The starting design is a nanobody (VHH) modelled against a bacterial plasmid maintenance system killer protein, where it sits on a largely acidic patch of loops and a short helix.

Target sequence: MELVYASKKVEEQCTDLKAAKKLFAGSSKLAVSLIARVNALEQAVVLKDIVVQRQFHFHKLLNKNGKNLDGLFAIDVKARQDPWRIILRPLDEDNEQFKPCNIDEIAGIVEIVRIEEVSRHYE

Starting nanobody: EVQLVESGGGLVQPGRSLTLSCAASGFTSGIRLAGWYRQAPGKQRELVAAIYKTKTSYADSVKGRFTISRDNAKNSIYLQMNSLRPEDTALYYCAAWFVGLDDYYYWGQGTQVTVSS

Backbone model:
């Protein structure tokens, strides 16, 4: 899939091992896993190729504490026990969020994903 | 108020073709997301094809044989079914989500497709 990044900081964290290690306070296991998961996202033809893989734990983010999380999804950086997630926004052919963003119908159509952030605050 | 009406089902021999149509009436907004679903007796309903803007997807079992399309001027959705097989026998439903109505898909009543000698 085509990957776009919400910021240069997020792009560096997802593509440069040194920046990934800094994000994870020096953890090489988390940093290597992040880079591997980003590579898997790039190699996928459509989002469905990721959704069906159990190790990613692909799931929708639900609105919480007044934040609108519509159109946002998460996968694990490494394992479910780790709090770190890659936060994803599926984009359509015009680089716009799907409306509706119903994954059951669109996963086979999604060819572009924006990585919004790598965070542990969506548990 | 909003209705989806499927047509074009019937009894056909294996290897033949059918075109299903789904006409939308009673609404003033466009179709944003649409799909064709099917359900055979004793089986779960499955997504056959979906369309969003110009992009389409298909179930593996129908890829290369079926084609979904949309005519925005007629508010209609089509399913071209080629090289039909007995296992394609099912009740076929269209479903659509309309811009500005609600977060719910509207469903047709279904049209029967039977593939038999």
């Amino acid at each position: 899939m085509e990957l776009v990044y919400a910021s240069k900081k997020v792009e560096e964290q997802c593509t440069d091992l040194k920046a990934a290690k800094k994000l994870f306070a020096g953890s090489s296991k988390l940093a290597v896993s992040l880079i591997a998961r980003v590579n898997a996202l790039e190699q996928a033809v459509v989002l469905k190729d990721i959704v069906v893989q159990r190790q990613f734990h692909f799931h929708k983010l639900l609105n919480k504490n007044g934040k609108n999380l519509d159109g946002l999804f998460a996968i694990d950086v490494k394992a479910r026990q780790d709090p770190w997630r890659i936060i994803l926004r599926p984009l359509d052919e015009d680089n716009e969020q799907f409306k509706p963003c119903n994954i059951d119908e669109i996963a086979g159509i999604v060819e572009i994903v924006r990585i919004e952030e790598v965070s542990r605050h969506y548990e | 108020e909003v209705q989806l009406v499927e047509s074009g089902g019937g009894l056909v021999q294996p290897g033949r073709s059918l075109t299903l149509s789904c006409a939308a009436s009673g609404f003033t907004s466009g179709i944003r997301l649409a799909g064709w679903y099917r359900q055979a007796p004793g089986k779960q309903r499955e997504l056959v094809a979906a369309i969003y803007k110009t992009k389409t997807s298909y179930a593996d079992s129908v890829k290369g044989r079926f084609t979904i399309s949309r005519d925005n001027a007629k508010n209609s959705i089509y399913l071209q079914m080629n090289s039909l097989r007995p296992e394609d026998t099912a009740l076929y439903y269209c479903a659509a989500w309309f811009v500005g109505l609600d977060d719910y898909y509207y469903w047709g009543q279904g049209t029967q497709v039977t593939v038999s000698s």

Residues are numbered sequentially along each chain, not by an antibody scheme. The binder's CDR2, from Y52 to S57, meets the target around D92, E93, F98 and I109, while R32 and L33 of CDR1 cover target K99, P100, E105 and I106. Framework residues Y37 and L47 and CDR3 residue Y105 also gather around target E105, and binder W97 rests on target P100. All structures and outcomes here are predictions from a structural model, plausible but untested by experiment. Each step makes one or more swaps in the parent, the best nanobody so far.

Step 1 is L33H/I51N/T54S. In the parent, L33 lies against target P100, E105 and I106, I51 grazes target I109, and T54 hydrogen-bonds to target E93. The combination is predicted to be severely damaging and is dropped. The variant has no reliable placement on the target. Replacing two hydrophobic side chains with polar ones may undermine both the interface and the support for CDR2, but no single swap can be blamed.

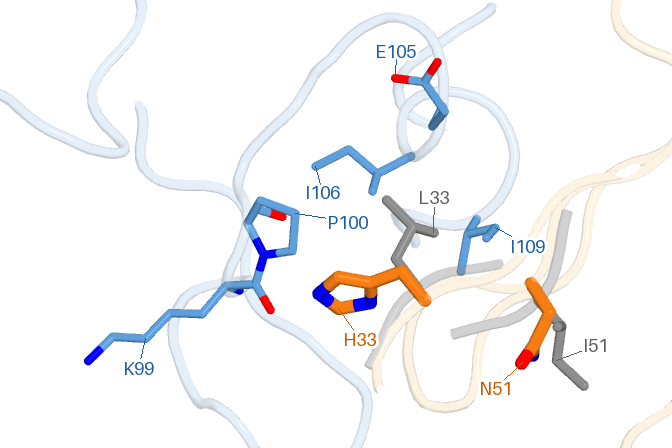
L33H and I51N on the parent's pose near target P100, E105, I106 and I109, with old side chains gray, new ones orange and target residues blue. Each close-up shows one of several predicted models, with close polar atoms joined by dashes; the description keeps to bonds found in a majority of the models.

Step 2, L33I/K55N/S57V, alters the same leucine and two CDR2 residues: K55, which forms a salt bridge with target E111, and S57, which rests on target G108. This variant is predicted to bind more weakly, so the parent stays. The nanobody moves to another surface, with I33 on target I35 and A36, and N55 and V57 around target L17. Losing the salt bridge and reshaping position 33 may both make the original site less attractive.

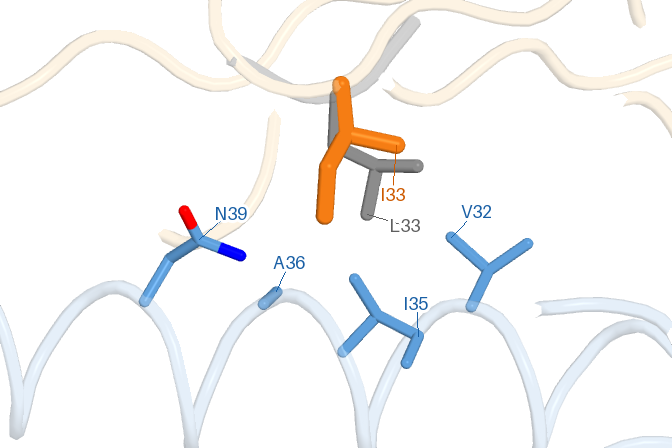
L33I, with the parent superposed on the variant, near target V32, I35, A36 and N39.

Step 3 changes CDR3 with W97Y/Y104K/Y105Q. W97 contacts target P100, Y105 leans on target E105, and Y104 has no lasting partner. The swaps are predicted to strengthen binding, and all three pass into the new parent. Y97 keeps the proline contact, Y97 and Q105 both hydrogen-bond to target E105, and K104 stays free. Binder K55 also settles against target E111. Supplying donors to the E105 carboxylate is a likely benefit, although the swaps are not tested separately.

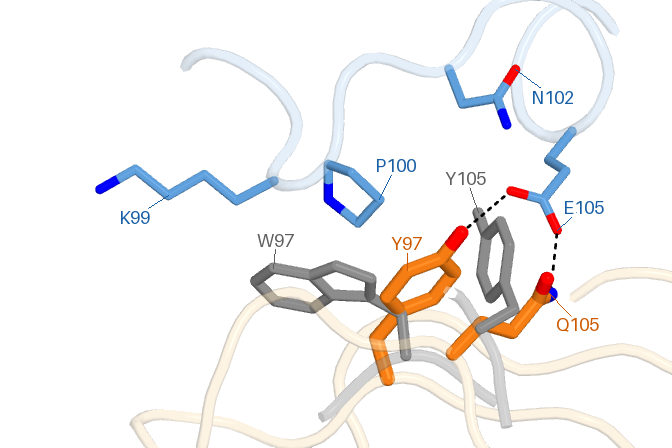
W97Y and Y105Q beside target K99, P100, N102 and E105.

Step 4 is T54H/K55N/Y97G. T54 bonds to target E93, K55 pairs with target E111, and Y97 spans target P100 and E105. The change is predicted to impair binding greatly and is not kept. No dependable pose emerges, perhaps because polar anchors in CDR2 and CDR3 are disturbed together and glycine leaves a gap where the ring lay.

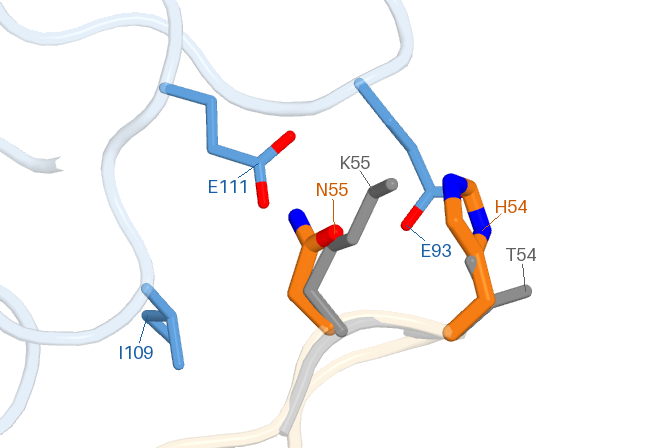
T54H and K55N on the parent's pose, with target E93, I109 and E111.

In step 5, R32W/K53Y/T56I, the outgoing R32 hydrogen-bonds to the backbone of target K99, K53 forms salt bridges with target D92, D94 and E96, and T56 skims target G108 and I109. Binding is predicted to weaken sharply, and the parent is retained. The nanobody docks differently, with W32 against target I35, A36 and N39, and Y53 bonded to that asparagine. Removing two positive charges plausibly costs it its hold on the acidic site.

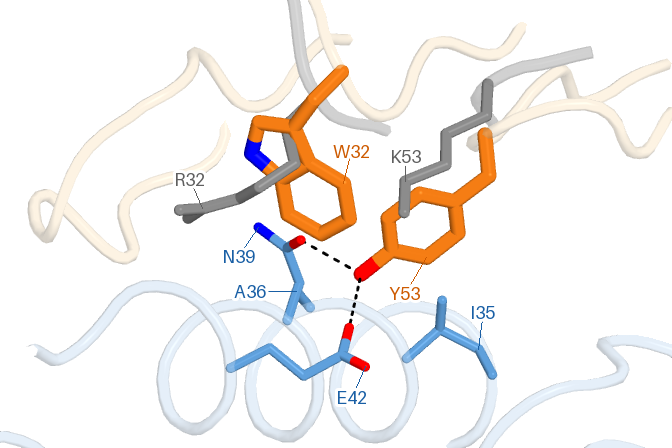
R32W and K53Y, with the parent superposed on the variant, near target I35, A36, N39 and E42.

Step 6 makes the single CDR2 swap Y52I. The tyrosine lies against target D92, F98 and I109 and hydrogen-bonds to the backbone of target K99. Isoleucine is predicted to be highly damaging and is discarded. The model finds no convincing pose, which suggests that hydrophobicity alone cannot replace the reach, flat ring and hydroxyl of tyrosine.

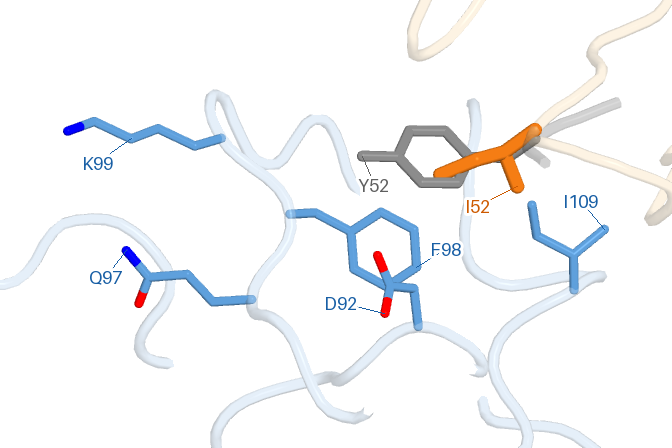
Y52I among target D92, Q97, F98, K99 and I109.

Step 7, Y52V/K53N/T56E, replaces that tyrosine, the lysine facing target D92, D94 and E96, and the threonine near target I109. The variant is predicted to bind far more weakly and is set aside. It cannot be placed with any certainty. Besides losing the ring, CDR2 becomes more negative, which probably suits this acidic surface poorly.

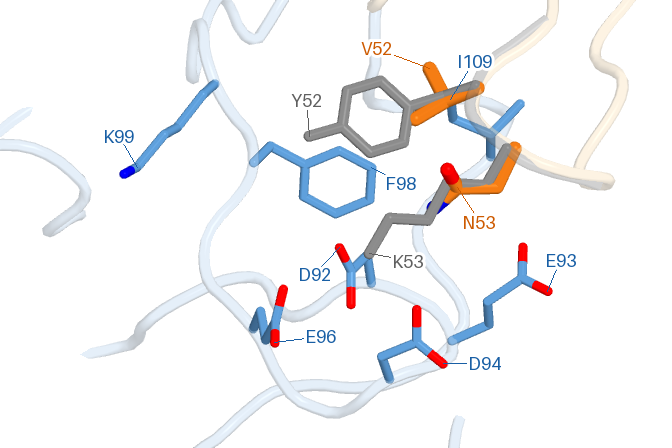
Y52V and K53N on the parent's pose, with target D92, D94, E96, F98 and K99.

Step 8 tests Y52V alone, at the position facing target D92, F98, K99 and I109. It is predicted to weaken binding severely, leaving the parent in place. Again no pose is reliable. This swap is therefore enough to produce a loss like that of step 7, presumably because valine is too short to fill the tyrosine's space.

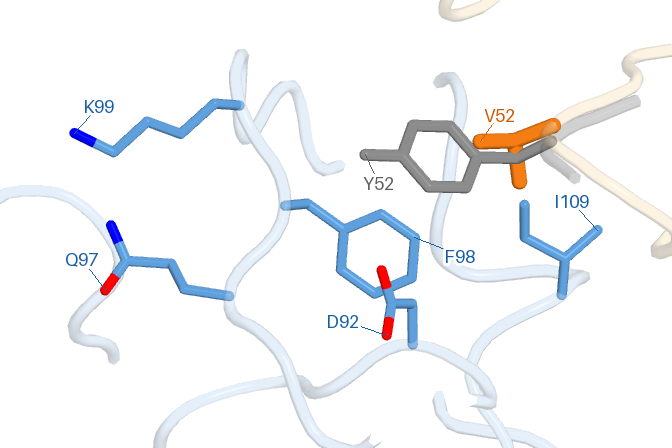
Y52V among target D92, Q97, F98, K99 and I109.

Step 9 is G100D, at a CDR3 glycine with no persistent target contact. The swap is predicted to be advantageous and joins the parent. D100 has no steady partner either, so the contacts do not explain the gain. One possibility is that replacing glycine restricts the loop to more useful shapes.

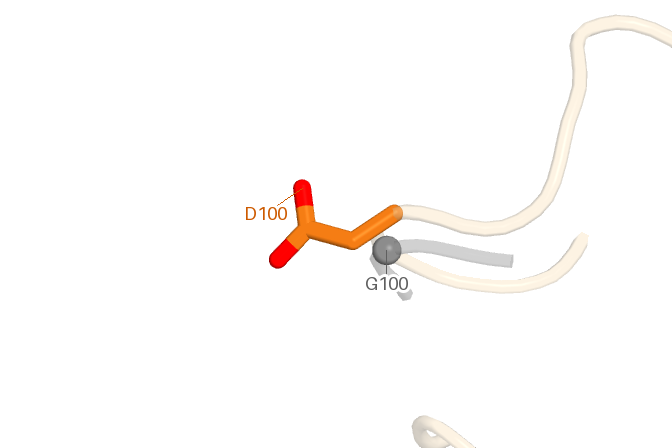
G100D, with no target residue close enough to be drawn.

Step 10, T56S, removes a methyl group from a CDR2 residue that brushes target G108 and I109. It is predicted to be tolerated, with no clear benefit, and is not adopted. S56 still grazes target I109, while binder K55 fits less closely against target E111. The methyl group seems to matter little at this edge of the interface.

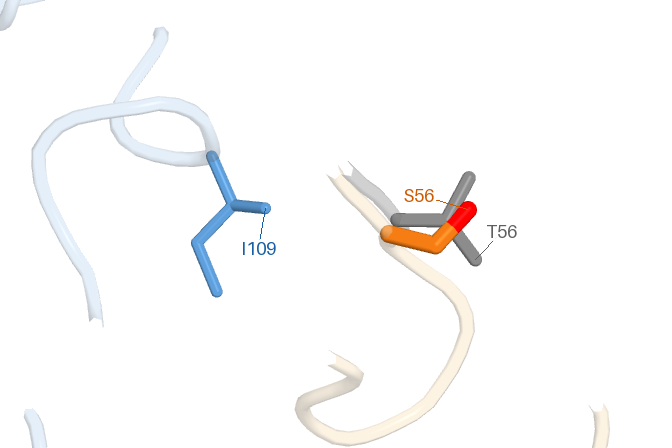
T56S next to target I109.

Step 11 is L33Y, at the CDR1 leucine nestled among target P100, E105 and I106. Tyrosine is predicted to impair binding, and leucine stays. Of those partners, Y33 retains only E105. The larger, more polar ring probably fits poorly against the target's proline and isoleucine.

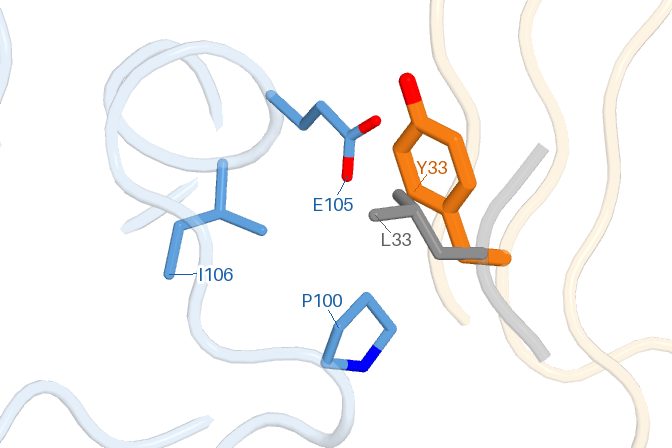
L33Y with target P100, E105 and I106.

Step 12 applies Y52V to the parent that now carries D100, where Y52 still meets target D92, F98, I109 and the K99 backbone. The swap is again predicted to be very damaging and is rejected. No trustworthy pose appears, so the change in CDR3 evidently does not compensate for the missing tyrosine.

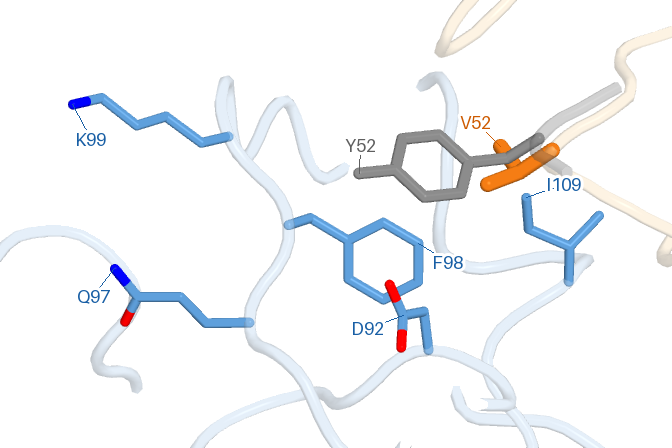
Y52V beside target D92, Q97, F98, K99 and I109.

Step 13 is K53R. The lysine lies along target D92 and E93 and pairs with the carboxylates of target D92, D94 and E96. Arginine is predicted to weaken binding greatly and is not kept. R53 touches target E93 but bridges only to D94, and binder L33 loses target I106. Charge alone appears insufficient, and the compact ammonium group of lysine may fit this cluster better than a broad guanidinium.

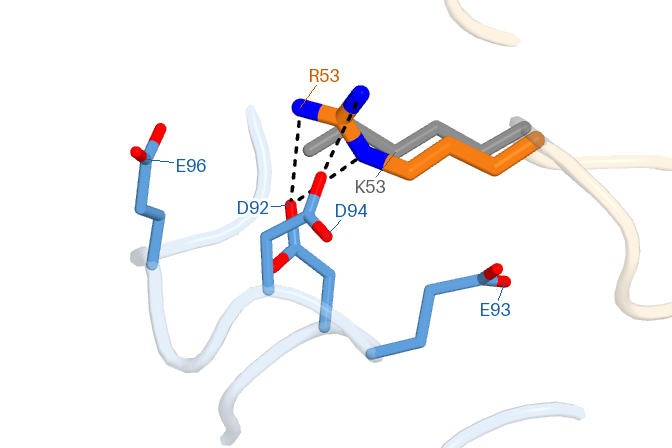
K53R facing target D92, E93, D94 and E96.

Step 14, T54N, changes a threonine that rests on target E93 and bonds to it through both backbone and side chain. The variant is predicted to bind much more weakly, so threonine remains. N54 still hydrogen-bonds to target E93, but the backbone bond and close fit are gone. Binder L33 also leaves target I106, although K55 gains target I109. Threonine may hold this turn in a shape that suits the wider interface.

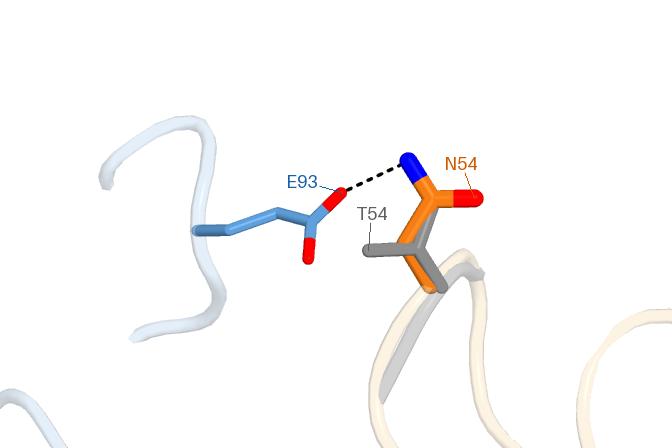
T54N beside target E93.

Step 15 is R32Y, at the CDR1 arginine lying against target K99. The swap is predicted to improve binding and is carried forward. Y32 covers target K99 and P100 and hydrogen-bonds to their backbone. Nearby, binder Y37 and A50 close in on target E105, and Y52 shifts its hydrogen bond from target K99 to D92. Binder L33 leaves target P100, and K53 sits less snugly on target D92. A neutral ring probably suits the lysine and proline better than another positive charge does.

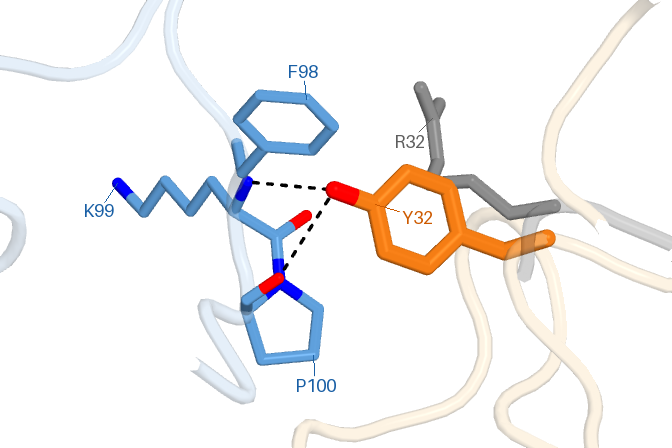
R32Y with target F98, K99 and P100.

Step 16, Y58W, enlarges a CDR2 residue that only just reaches target K48. Binding is predicted to be essentially unchanged, and the parent stands. W58 makes the same marginal contact, so the extra surface seems to find nothing to cover.

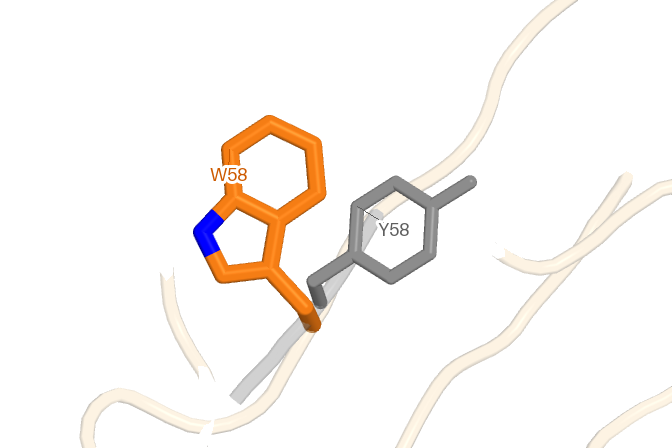
Y58W, with no target residue near enough to appear.

Step 17 is Y32A, at the tyrosine that covers and bonds to target K99 and P100. Alanine is predicted to weaken binding, and tyrosine is kept. A32 scarcely reaches target K99, most of the neighboring adjustments of step 15 reverse, and binder L47 loses target E105. This suggests that the tyrosine contributes in its own right, beyond removing the arginine's charge.

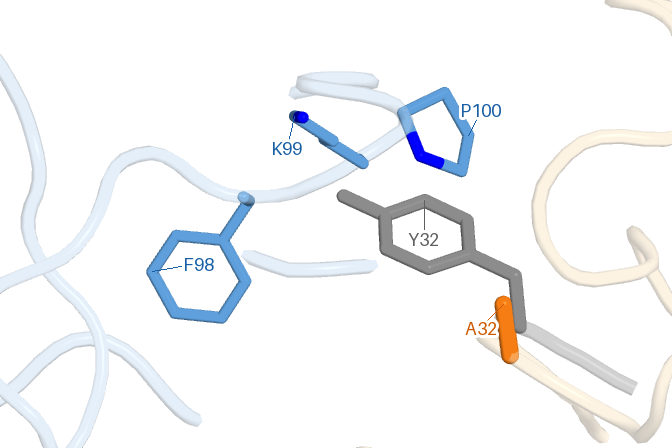
Y32A with target F98, K99 and P100.

Step 18 is L101D, at a CDR3 leucine without a stable partner on the target. It is predicted to be tolerated but to bring no gain, and is not adopted. The D101 backbone bonds to target K99, and binder L33, Y37 and L47 pick up target C101, N102 and D104, respectively. However, binder Y32 and Y97 both lose target P100, so the gains and losses may cancel.

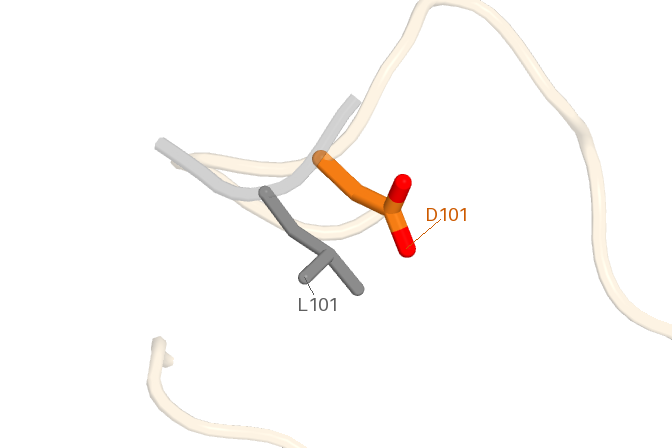
L101D, with no target residue within drawing range.

The best design overall is the parent from step 15, which carries R32Y/W97Y/G100D/Y104K/Y105Q. It is predicted to bind far more tightly than the starting nanobody, and its interface is modelled with confidence.

Final nanobody: EVQLVESGGGLVQPGRSLTLSCAASGFTSGIYLAGWYRQAPGKQRELVAAIYKTKTSYADSVKGRFTISRDNAKNSIYLQMNSLRPEDTALYYCAAYFVDLDDKQYWGQGTQVTVSS

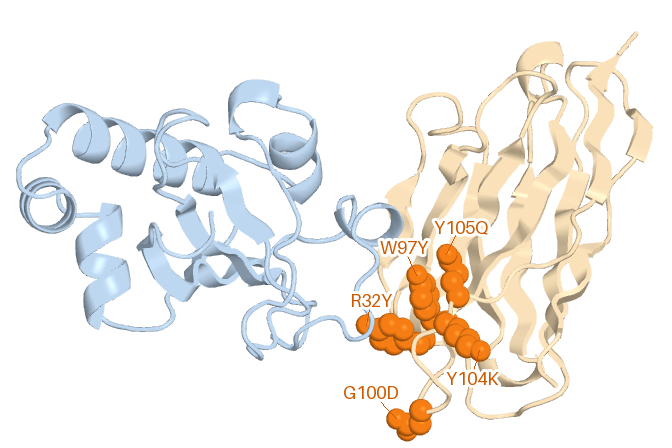
The whole final complex, with the target pale blue, the binder pale orange and side chains that differ from the start as orange spheres.

Against this target, the predictions favor a CDR2 that matches the acidic loop in both shape and charge. That means tyrosine at binder position 52 against target D92, F98 and I109, lysine at 53 for target D92 and D94, and threonine at 54 for target E93. Lysine at 55 pairs with target E111, though it is never changed alone. In CDR1, they favor tyrosine at 32 over target K99 and P100, and leucine at 33 against target E105 and I106. Around target E105 and N102, they favor hydrogen-bond donors, supplied by binder Y37, Y97 and Q105, the last two introduced only together with K104. Aspartate is preferred to glycine at binder position 100 for reasons the contacts leave open, while positions 56, 58 and 101 accept serine, tryptophan and aspartate without benefit. The predictions argue against branched aliphatic residues at 52, tyrosine at 33 and alanine at 32, and even against the seemingly conservative K53R and T54N.